# Shaping an antibody interface against acyl carrier protein

The target is an acyl carrier protein from unclassified Spirochaetota, one of the small acidic proteins that carry growing chains during fatty acid synthesis.

Target sequence: MFMNEIKARVKRIIANQLEVEEDMLSDDATLFKDLGADSIDTVELVIAFEVEFDIEIPEEEAEKLYSLKDIYSYVNSRIAGK

The site centers on a helix and the loop leading into it. Target D38, S39 and D41 form a polar patch at the start of the helix, while I40, V43, V46 and I47 make a hydrophobic face bordered by E44 and E50. Target Q17 and E19 lie on one flank, I57 and E59 on the other.

The binder is an antibody Fv, numbered sequentially along each chain.

Starting sequences: VH: QVQLQESGPGLVKPSETLSLTCTVSGGSIRDSKYLWGWIRQPPGKGLEWIGSILGGRTVGYNPSLKSRVTISVDTSKNQFSLKMNSMTAADTAVYYCARADIIRRRQLRRKSVNIIAYWGQGTLVTVSS VL: QSALTQPPSVSGAPGQRVAISCTGSSANIGGGYSVHWYQQLPRTAPKLLIYGDSKRASGVPDRFSGSQSGTSASLVITGLQPEDEADYFCQSLDNDLRLGVFGTGTKVTVL

Co-folded model of the target and the binder:
């Protein structure tokens, strides 16, 4: 799966779950500060990424996913390792 | 309907570790639509969240307790547990397990989360030497 | 920990109206997190009464109503009855604490 496909699917999930417009989803946008995610939102997003990409995200790795680019990089590395 | 029941010791010595288990019936703790958590109430006092999980993942711990609290899940037994280290007399309380609901999708303006519709009956834990 | 502030007690005669305030902050009620209310009868677990600021839980009589404005919320009991004598707690998510935060509790006494 190519990076542009990963970005598109991640953005769709975030926009839907946080009810934000996709134009707010720059690579540097942070889930908490920029997008207004709360702690429940973050856990729901992690679960949605696991389902969407058929991956498991350990809790210690999930804690490091602050921005869109963190998520893209992580998902790309996990798909590549499959 | 969903029922929650606490089990564990009613008496704990100072400095020792509390271990409580919540057994859930009539629903699944794997259901990622629901929060599962621990709440306590010191005698004659108010209610305090300890921590919660969603889909087997920790959502958060009370910052004042975080260094000594762990919540864990056993999906095969449909149970979740509280472990709290270094107990003191100040930790004497009734401990409840609970399921909280999330109805955020109705909103474009306000989020309805942590709606605690299901409470265990509570278990008194006394910390005494 | 931060708590939502409630009056320690309120009282009324049967048939009267009582109101319980719940004061929070921009991290919780004022941050867009709905307020939930619980009734606790003596020696029992709390019971959900109102959720989503104003929605009654199943089986709750319409003499119980909730409202929210700014960083505060209110629970109103009209037609006060003896069985309404209980402790009442408000609750909201607090995003700074990443947890539900409860109010300090209000004892309702029916005279």
């Amino acid at each position: 799966m190519f990076m542009n496909e990963i970005k598109a699917r991640v953005k769709r999930i975030i926009a839907n779950q946080l009810e934000v417009e996709e134009d707010m989803l720059s690579d540097d946008a942070t889930l908490f500060k920029d997008l207004g995610a709360d702690s429940i939102d973050t856990v729901e997003l992690v679960i949605a990424f696991e389902v969407e990409f058929d991956i498991e995200i350990p809790e210690e790795e999930a804690e490091k996913l602050y921005s869109l680019k963190d998520i893209y990089s992580y998902v790309n590395s996990r798909i590549a390792g499959k | 309907q969903v029922q929650l029941q606490e089990s564990g010791p009613g008496l704990v010595k100072p400095s020792e570790t509390l271990s409580l288990t919540c057994t859930v019936s009539g629903g699944s703790i794997r259901d990622s639509k629901y929060l599962w958590g621990w709440i306590r109430q010191p005698p004659g006092k108010g209610l305090e969240w300890i921590g919660s999980i969603l889909g087997g993942r920790t959502v958060g711990y009370n910052p004042s307790l975080k260094s000594r609290v762990t919540i864990s899940v056993d999906t095969s037994k449909n149970q979740f547990s509280l472990k709290m280290n270094s107990m003191t007399a100040a930790d004497t309380a009734v401990y409840y397990c609970a399921r909280a609901d999330i109805i955020r999708r109705r909103q474009l303006r306000r989020k309805s989360v942590n709606i605690i519709a299901y409470w265990g009956q509570g278990t008194l834990v006394t910390v005494s030497s | 920990q931060s708590a939502l502030t409630q009056p320690p007690s309120v009282s009324g005669a049967p048939g009267q109206r009582v109101a319980i305030s719940c004061t929070g902050s921009s991290a919780n009620i004022g941050g867009g997190y709905s307020v939930h209310w619980y009734q606790q009868l003596p020696r029992t677990a709390p019971k959900l009464l109102i959720y989503g600021d104003s929605k009654r839980a199943s089986g709750v009589p319409d003499r119980f109503s909730g409202s929210q404005s700014g960083t505060s919320a209110s629970l109103v009991i009209t037609g006060l009855q003896p069985e309404d004598e209980a402790d009442y707690f408000c609750q909201s998510l607090d995003n700074d604490l990443r947890l539900g935060v409860f109010g300090t509790g209000t004892k309702v006494t029916v005279l």

Initially, CDR-H2 lies against the hydrophobic face, while CDR-H3 and the light-chain loops gather around the start of the helix. All structures and outcomes here come from computation, and none is measured experimentally. Each design mutates the running best and is compared with it.

## CDR-L3 and CDR-H2 along the helix

Design 1, light-chain R98L, ranks worse than the starting antibody and is dropped. The CDR-L3 arginine rests against target F32 and S39. Leucine is shorter and wholly nonpolar, so it may suit this partly polar spot less well, but the mutant has no reliable pose in which to check that.

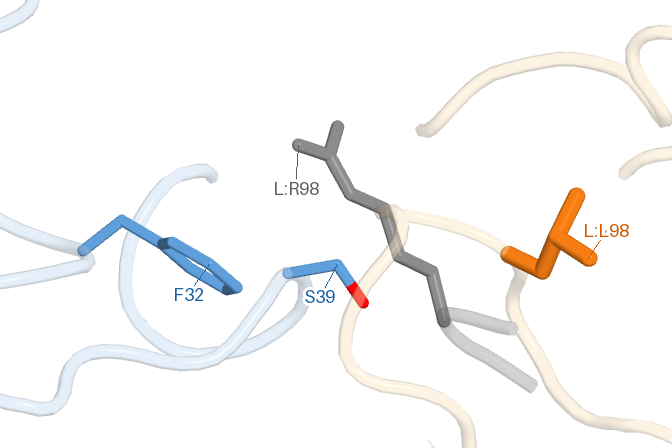
Light-chain R98L beside target F32 and S39, with the old side chain in gray, the new one in orange and target residues in blue. In every panel, a dashed line is a polar contact in that particular model; the text counts only contacts that most of the models share.

Design 2 combines heavy-chain G55E and R57K and is predicted to diminish binding. In CDR-H2, heavy-chain G55 only grazes target I47, whereas heavy-chain R57 lies across target V43, V46 and I47, forms a salt bridge with E50 and hydrogen-bonds to the I57 backbone. The mutant cannot be placed with confidence. Lysine lacks arginine's broad hydrogen-bonding group, and glutamate brings negative charge toward an acidic surface, so either could be responsible. Neither is kept.

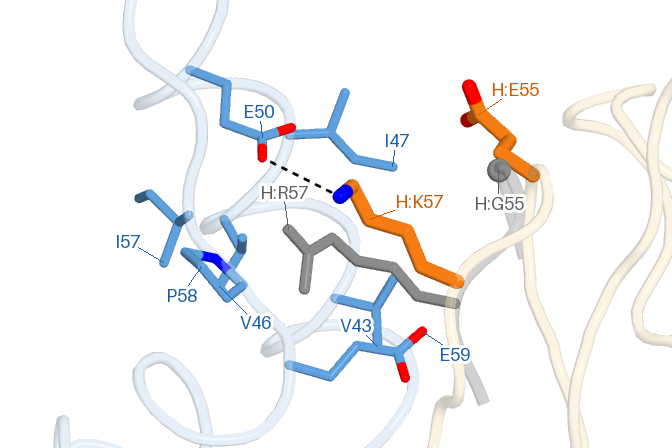
Heavy-chain G55E and R57K with target V43, V46, I47, E50 and I57.

Design 3, light-chain L93Y, is predicted to bind far more tightly and becomes the running best. The CDR-L3 leucine sits against target D38, a nonpolar group beside a charge. Tyrosine instead hydrogen-bonds to target S39 and contacts I40, its hydroxyl and ring apparently matching these polar and hydrophobic neighbors. Light-chain N95 also gains a hydrogen bond to the target S39 backbone, while heavy-chain V59 loses touch with that serine.

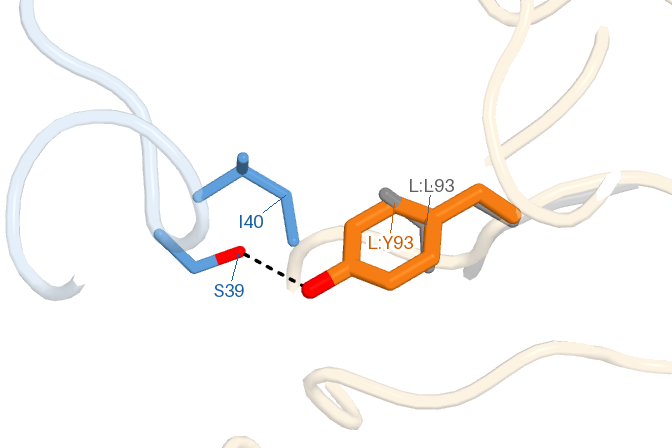
Light-chain L93Y with target S39 and I40, the old binder laid onto the new pose.

## The acidic patch around D38

With heavy-chain R106K and K111R, both in CDR-H3, design 4 ranks better, and the pair is carried forward. In the preceding model, heavy-chain K111 pairs only with target D38. Arginine reaches D38, D41 and E44 and leans on I40, plausibly because its guanidinium group can engage several carboxylates. Heavy-chain R106 hydrogen-bonds to the target Q17 backbone and contacts E19, whereas lysine merely brushes E19.

Nearby, heavy-chain R105 gains salt bridges to target D38 and D41 as heavy-chain R104 loses its own to D41 and E44. The improvement cannot be assigned to either mutation alone.

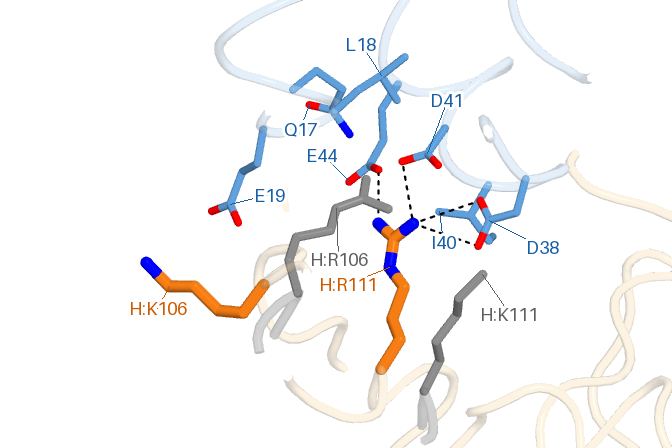
Heavy-chain R106K and K111R with target Q17, E19, D38, I40, D41 and E44.

Light-chain Y33D, design 5, is expected to reduce affinity sharply and is discarded. The CDR-L1 tyrosine hydrogen-bonds to target D38, but aspartate finds no lasting partner. It is probably too short, and its charge would repel D38. The CDR-H3 salt bridges also shift back from heavy-chain R105 to R104.

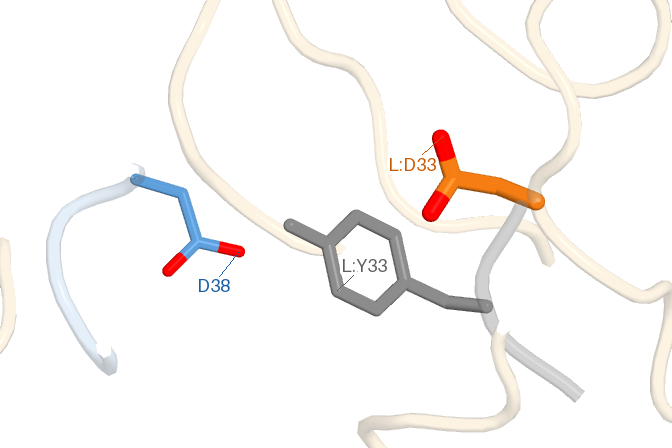
Light-chain Y33D beside target D38.

## The hydrophobic face and its border

Design 6 carries heavy-chain L54I and light-chain G31A and is predicted to boost binding, so both join the running best. At heavy-chain position 54 in CDR-H2, isoleucine covers target V43 and I47 just as leucine does. Light-chain position 31 in CDR-L1 makes no persistent contact before or after, and heavy-chain R111 loses its salt bridge to target E44. The contacts do not explain this gain.

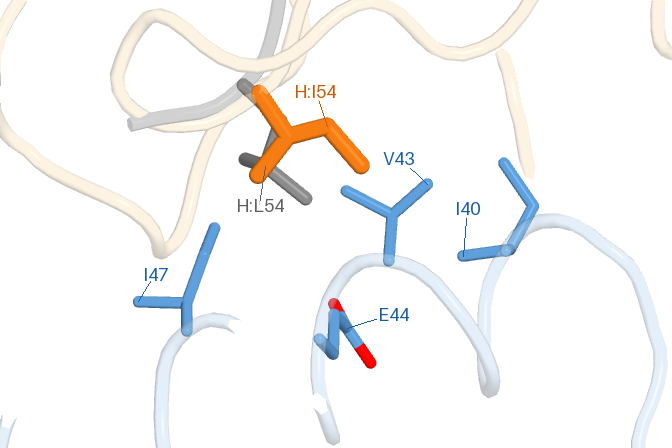
Heavy-chain L54I with target I40, V43, E44 and I47.

Design 7, heavy-chain V113R, ranks about the same and is not adopted. The CDR-H3 valine touches target I40, and arginine keeps that contact while adding salt bridges to D38 and D41. However, heavy-chain R105 loses its bridges to those same aspartates, and heavy-chain I54 loses contact with target V43. One arginine may simply be replacing another, a reason to read every new contact alongside what disappears elsewhere.

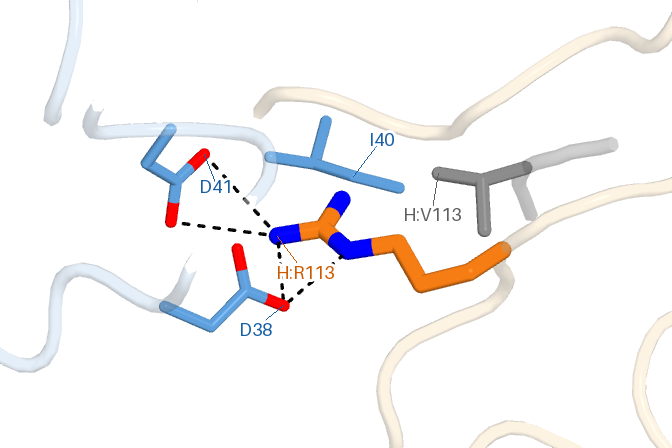
Heavy-chain V113R with target D38, I40 and D41.

Heavy-chain I54S and R105S make design 8, which is predicted to bind much more weakly. Before mutation, heavy-chain I54 covers target V43 and I47, while heavy-chain R105 touches target L18, hydrogen-bonds to the G36 backbone and pairs with D38 and D41. Afterward the antibody adopts a different pose, with heavy-chain S54 just skimming target D38 and S39 and heavy-chain S105 holding no stable contact. Hydrophobic bulk and positive charge disappear together, so their effects cannot be separated. The running best stands.

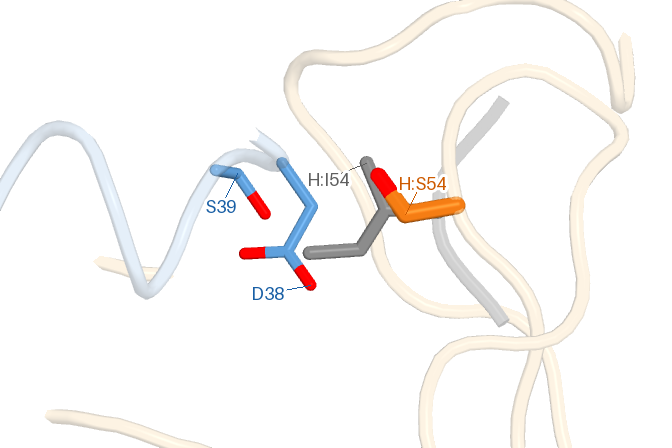
Heavy-chain I54S with target D38 and S39, the old binder laid onto the new pose.

## The start of the helix

Design 9, light-chain Y93Q, ranks far worse, and tyrosine stays. The tyrosine hydrogen-bonds to target S39 and lies against I40, whereas the glutamine mutant yields no dependable pose. Glutamine can hydrogen-bond and the original leucine is hydrophobic, yet both trail tyrosine. This suggests that the position favors the two properties combined in a long, rigid side chain.

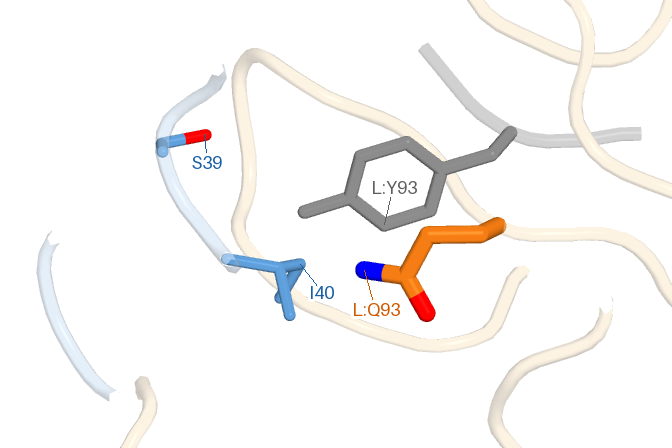
Light-chain Y93Q beside target S39 and I40.

Design 10 pairs heavy-chain R111K with light-chain N95Q and is predicted to diminish binding greatly, so neither is retained. Lysine keeps the arginine's salt bridge to target D38 but loses D41. In CDR-L3, light-chain N95 touches target D38 and hydrogen-bonds to both the backbone and side chain of S39. Glutamine keeps none of this, perhaps because its extra methylene misplaces the amide. Heavy-chain I102 also leaves target I40. Both mutations look conservative, and either could account for the loss.

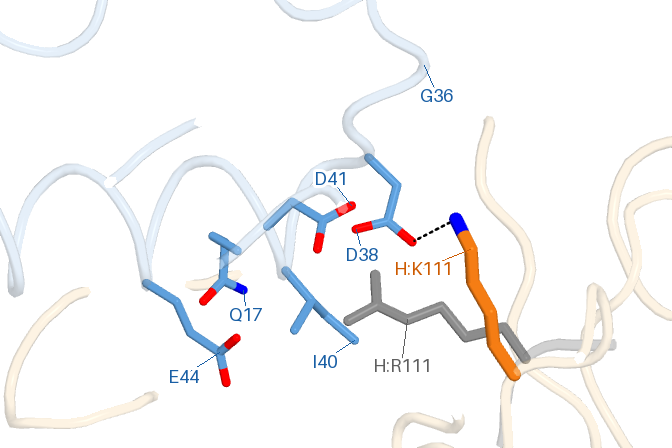
Heavy-chain R111K with target G36, D38, I40, D41 and E44.

## The flanks of the site

Predicted binding is essentially unchanged in design 11, heavy-chain Q107L, which is set aside. The CDR-H3 glutamine rests on target E19, while leucine hydrogen-bonds to E19 through its own backbone, an interaction that needs no particular side chain. Heavy-chain R104 gains a hydrogen bond to target N16 without evident net benefit.

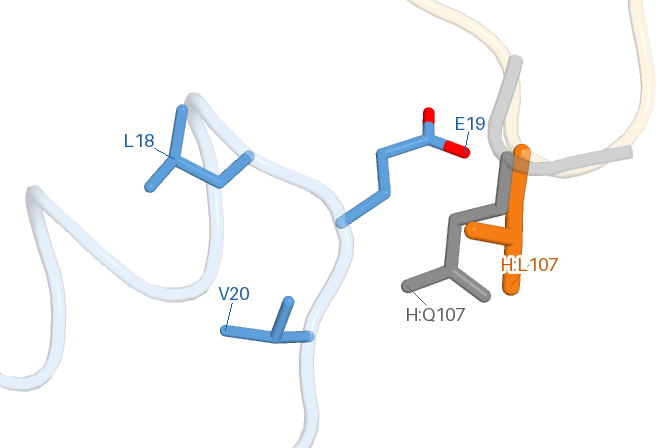
Heavy-chain Q107L near target L18, E19 and V20.

Design 12, heavy-chain R57G, is expected to reduce affinity severely and is rejected. Glycine removes the side chain that spans target V43, V46 and I47 and reaches E50 and the I57 backbone, and no trustworthy pose emerges. Unlike design 2, this isolates the position. Arginine seems to fit because its hydrocarbon stem can cover the hydrophobic face while its charged tip meets the polar edge.

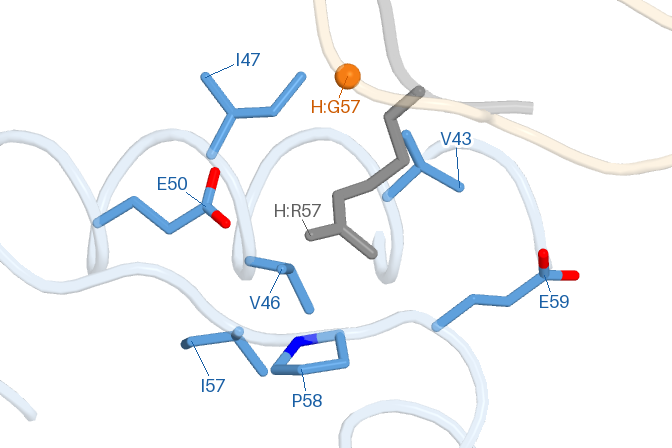
Heavy-chain R57G with target V43, V46, I47, E50 and I57.

Light-chain D96S leaves design 13 ranked about level with the running best, and it is not carried forward. Neither residue at this CDR-L3 position contacts the target consistently. Removing a negative charge might seem helpful against an acidic protein, but this one is probably too far from the surface to matter.

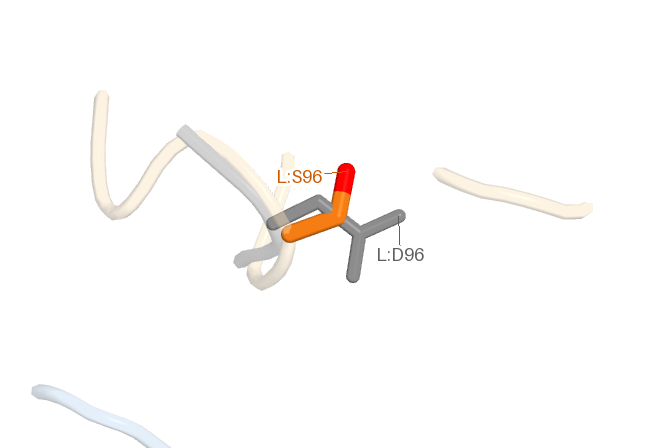
Light-chain D96S, with no target residue close enough to be drawn.

## The heavy-chain loops across the site

Design 14 brings together heavy-chain I103Y, R104N and V113R and is expected to enhance affinity, making it the running best. Heavy-chain position 103 has no sustained contact as either residue. Heavy-chain R104 also has none in the preceding model, but asparagine hydrogen-bonds to the target Q17 backbone and touches E19. Heavy-chain R113 again adds salt bridges to target D38 and D41 while preserving the I40 contact, and heavy-chain R105 again loses its bridges. Heavy-chain K106 gains a hydrogen bond to target E19, and heavy-chain R111 gains one to the target G36 backbone.

Because heavy-chain V113R alone is neutral on the same background, the gain appears to need at least one of the other mutations, perhaps to settle CDR-H3 against target Q17 and E19.

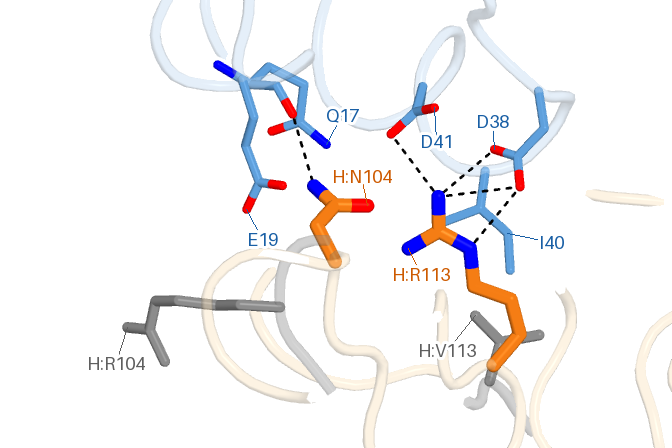
Heavy-chain R104N and V113R with target Q17, E19, D38, I40 and D41.

Design 15, heavy-chain I54S with R111G, ranks far worse and is not kept. In the running best, heavy-chain I54 contacts target I40 and V43, and heavy-chain R111 engages target D38, D41 and the G36 backbone. The mutant's placement is too uncertain to assign contacts. Lost hydrophobic cover and lost charge pairing are both plausible causes, since serine at heavy-chain position 54 is never tested alone.

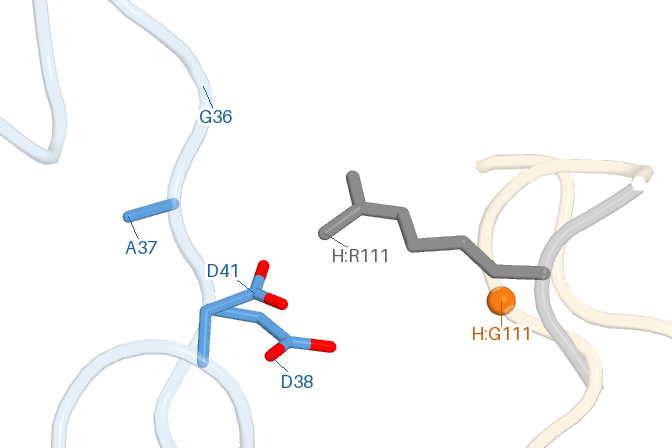
Heavy-chain R111G with target G36, A37, D38 and D41, the variant laid onto the earlier design's pose.

## The whole interface

Design 14 is the best overall, ranking far better than the start, and its interface is predicted with confidence. It carries heavy-chain L54I, I103Y, R104N, R106K, K111R and V113R, together with light-chain G31A and L93Y.

Final sequences: VH: QVQLQESGPGLVKPSETLSLTCTVSGGSIRDSKYLWGWIRQPPGKGLEWIGSIIGGRTVGYNPSLKSRVTISVDTSKNQFSLKMNSMTAADTAVYYCARADIYNRKQLRRRSRNIIAYWGQGTLVTVSS VL: QSALTQPPSVSGAPGQRVAISCTGSSANIGAGYSVHWYQQLPRTAPKLLIYGDSKRASGVPDRFSGSQSGTSASLVITGLQPEDEADYFCQSYDNDLRLGVFGTGTKVTVL

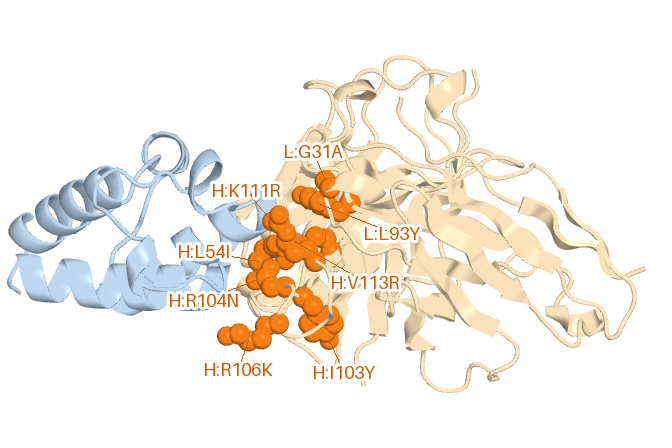
The final complex, with the target in pale blue, the binder in pale orange and side chains that differ from the start as orange spheres.

The predictions favor a binder that covers the helix's hydrophobic face while satisfying the polar groups around it. Single mutations give the clearest support to tyrosine at light-chain 93 for target S39 and I40, tyrosine at light-chain 33 for target D38, arginine at light-chain 98 beside target S39, and arginine at heavy-chain 57 stretching across the face to target E50.

With less certainty, because they are tested in combinations, the predictions favor arginine at heavy-chain 111 for target D38 and D41, a branched hydrophobic residue at heavy-chain 54, and short amides at light-chain 95 and heavy-chain 104 for hydrogen bonds to the target backbone.

They disfavor an acidic residue facing target D38 and the replacement of large contacting side chains with glycine or serine. Extra positive charge alone brings no clear predicted benefit where the target's carboxylates already have partners.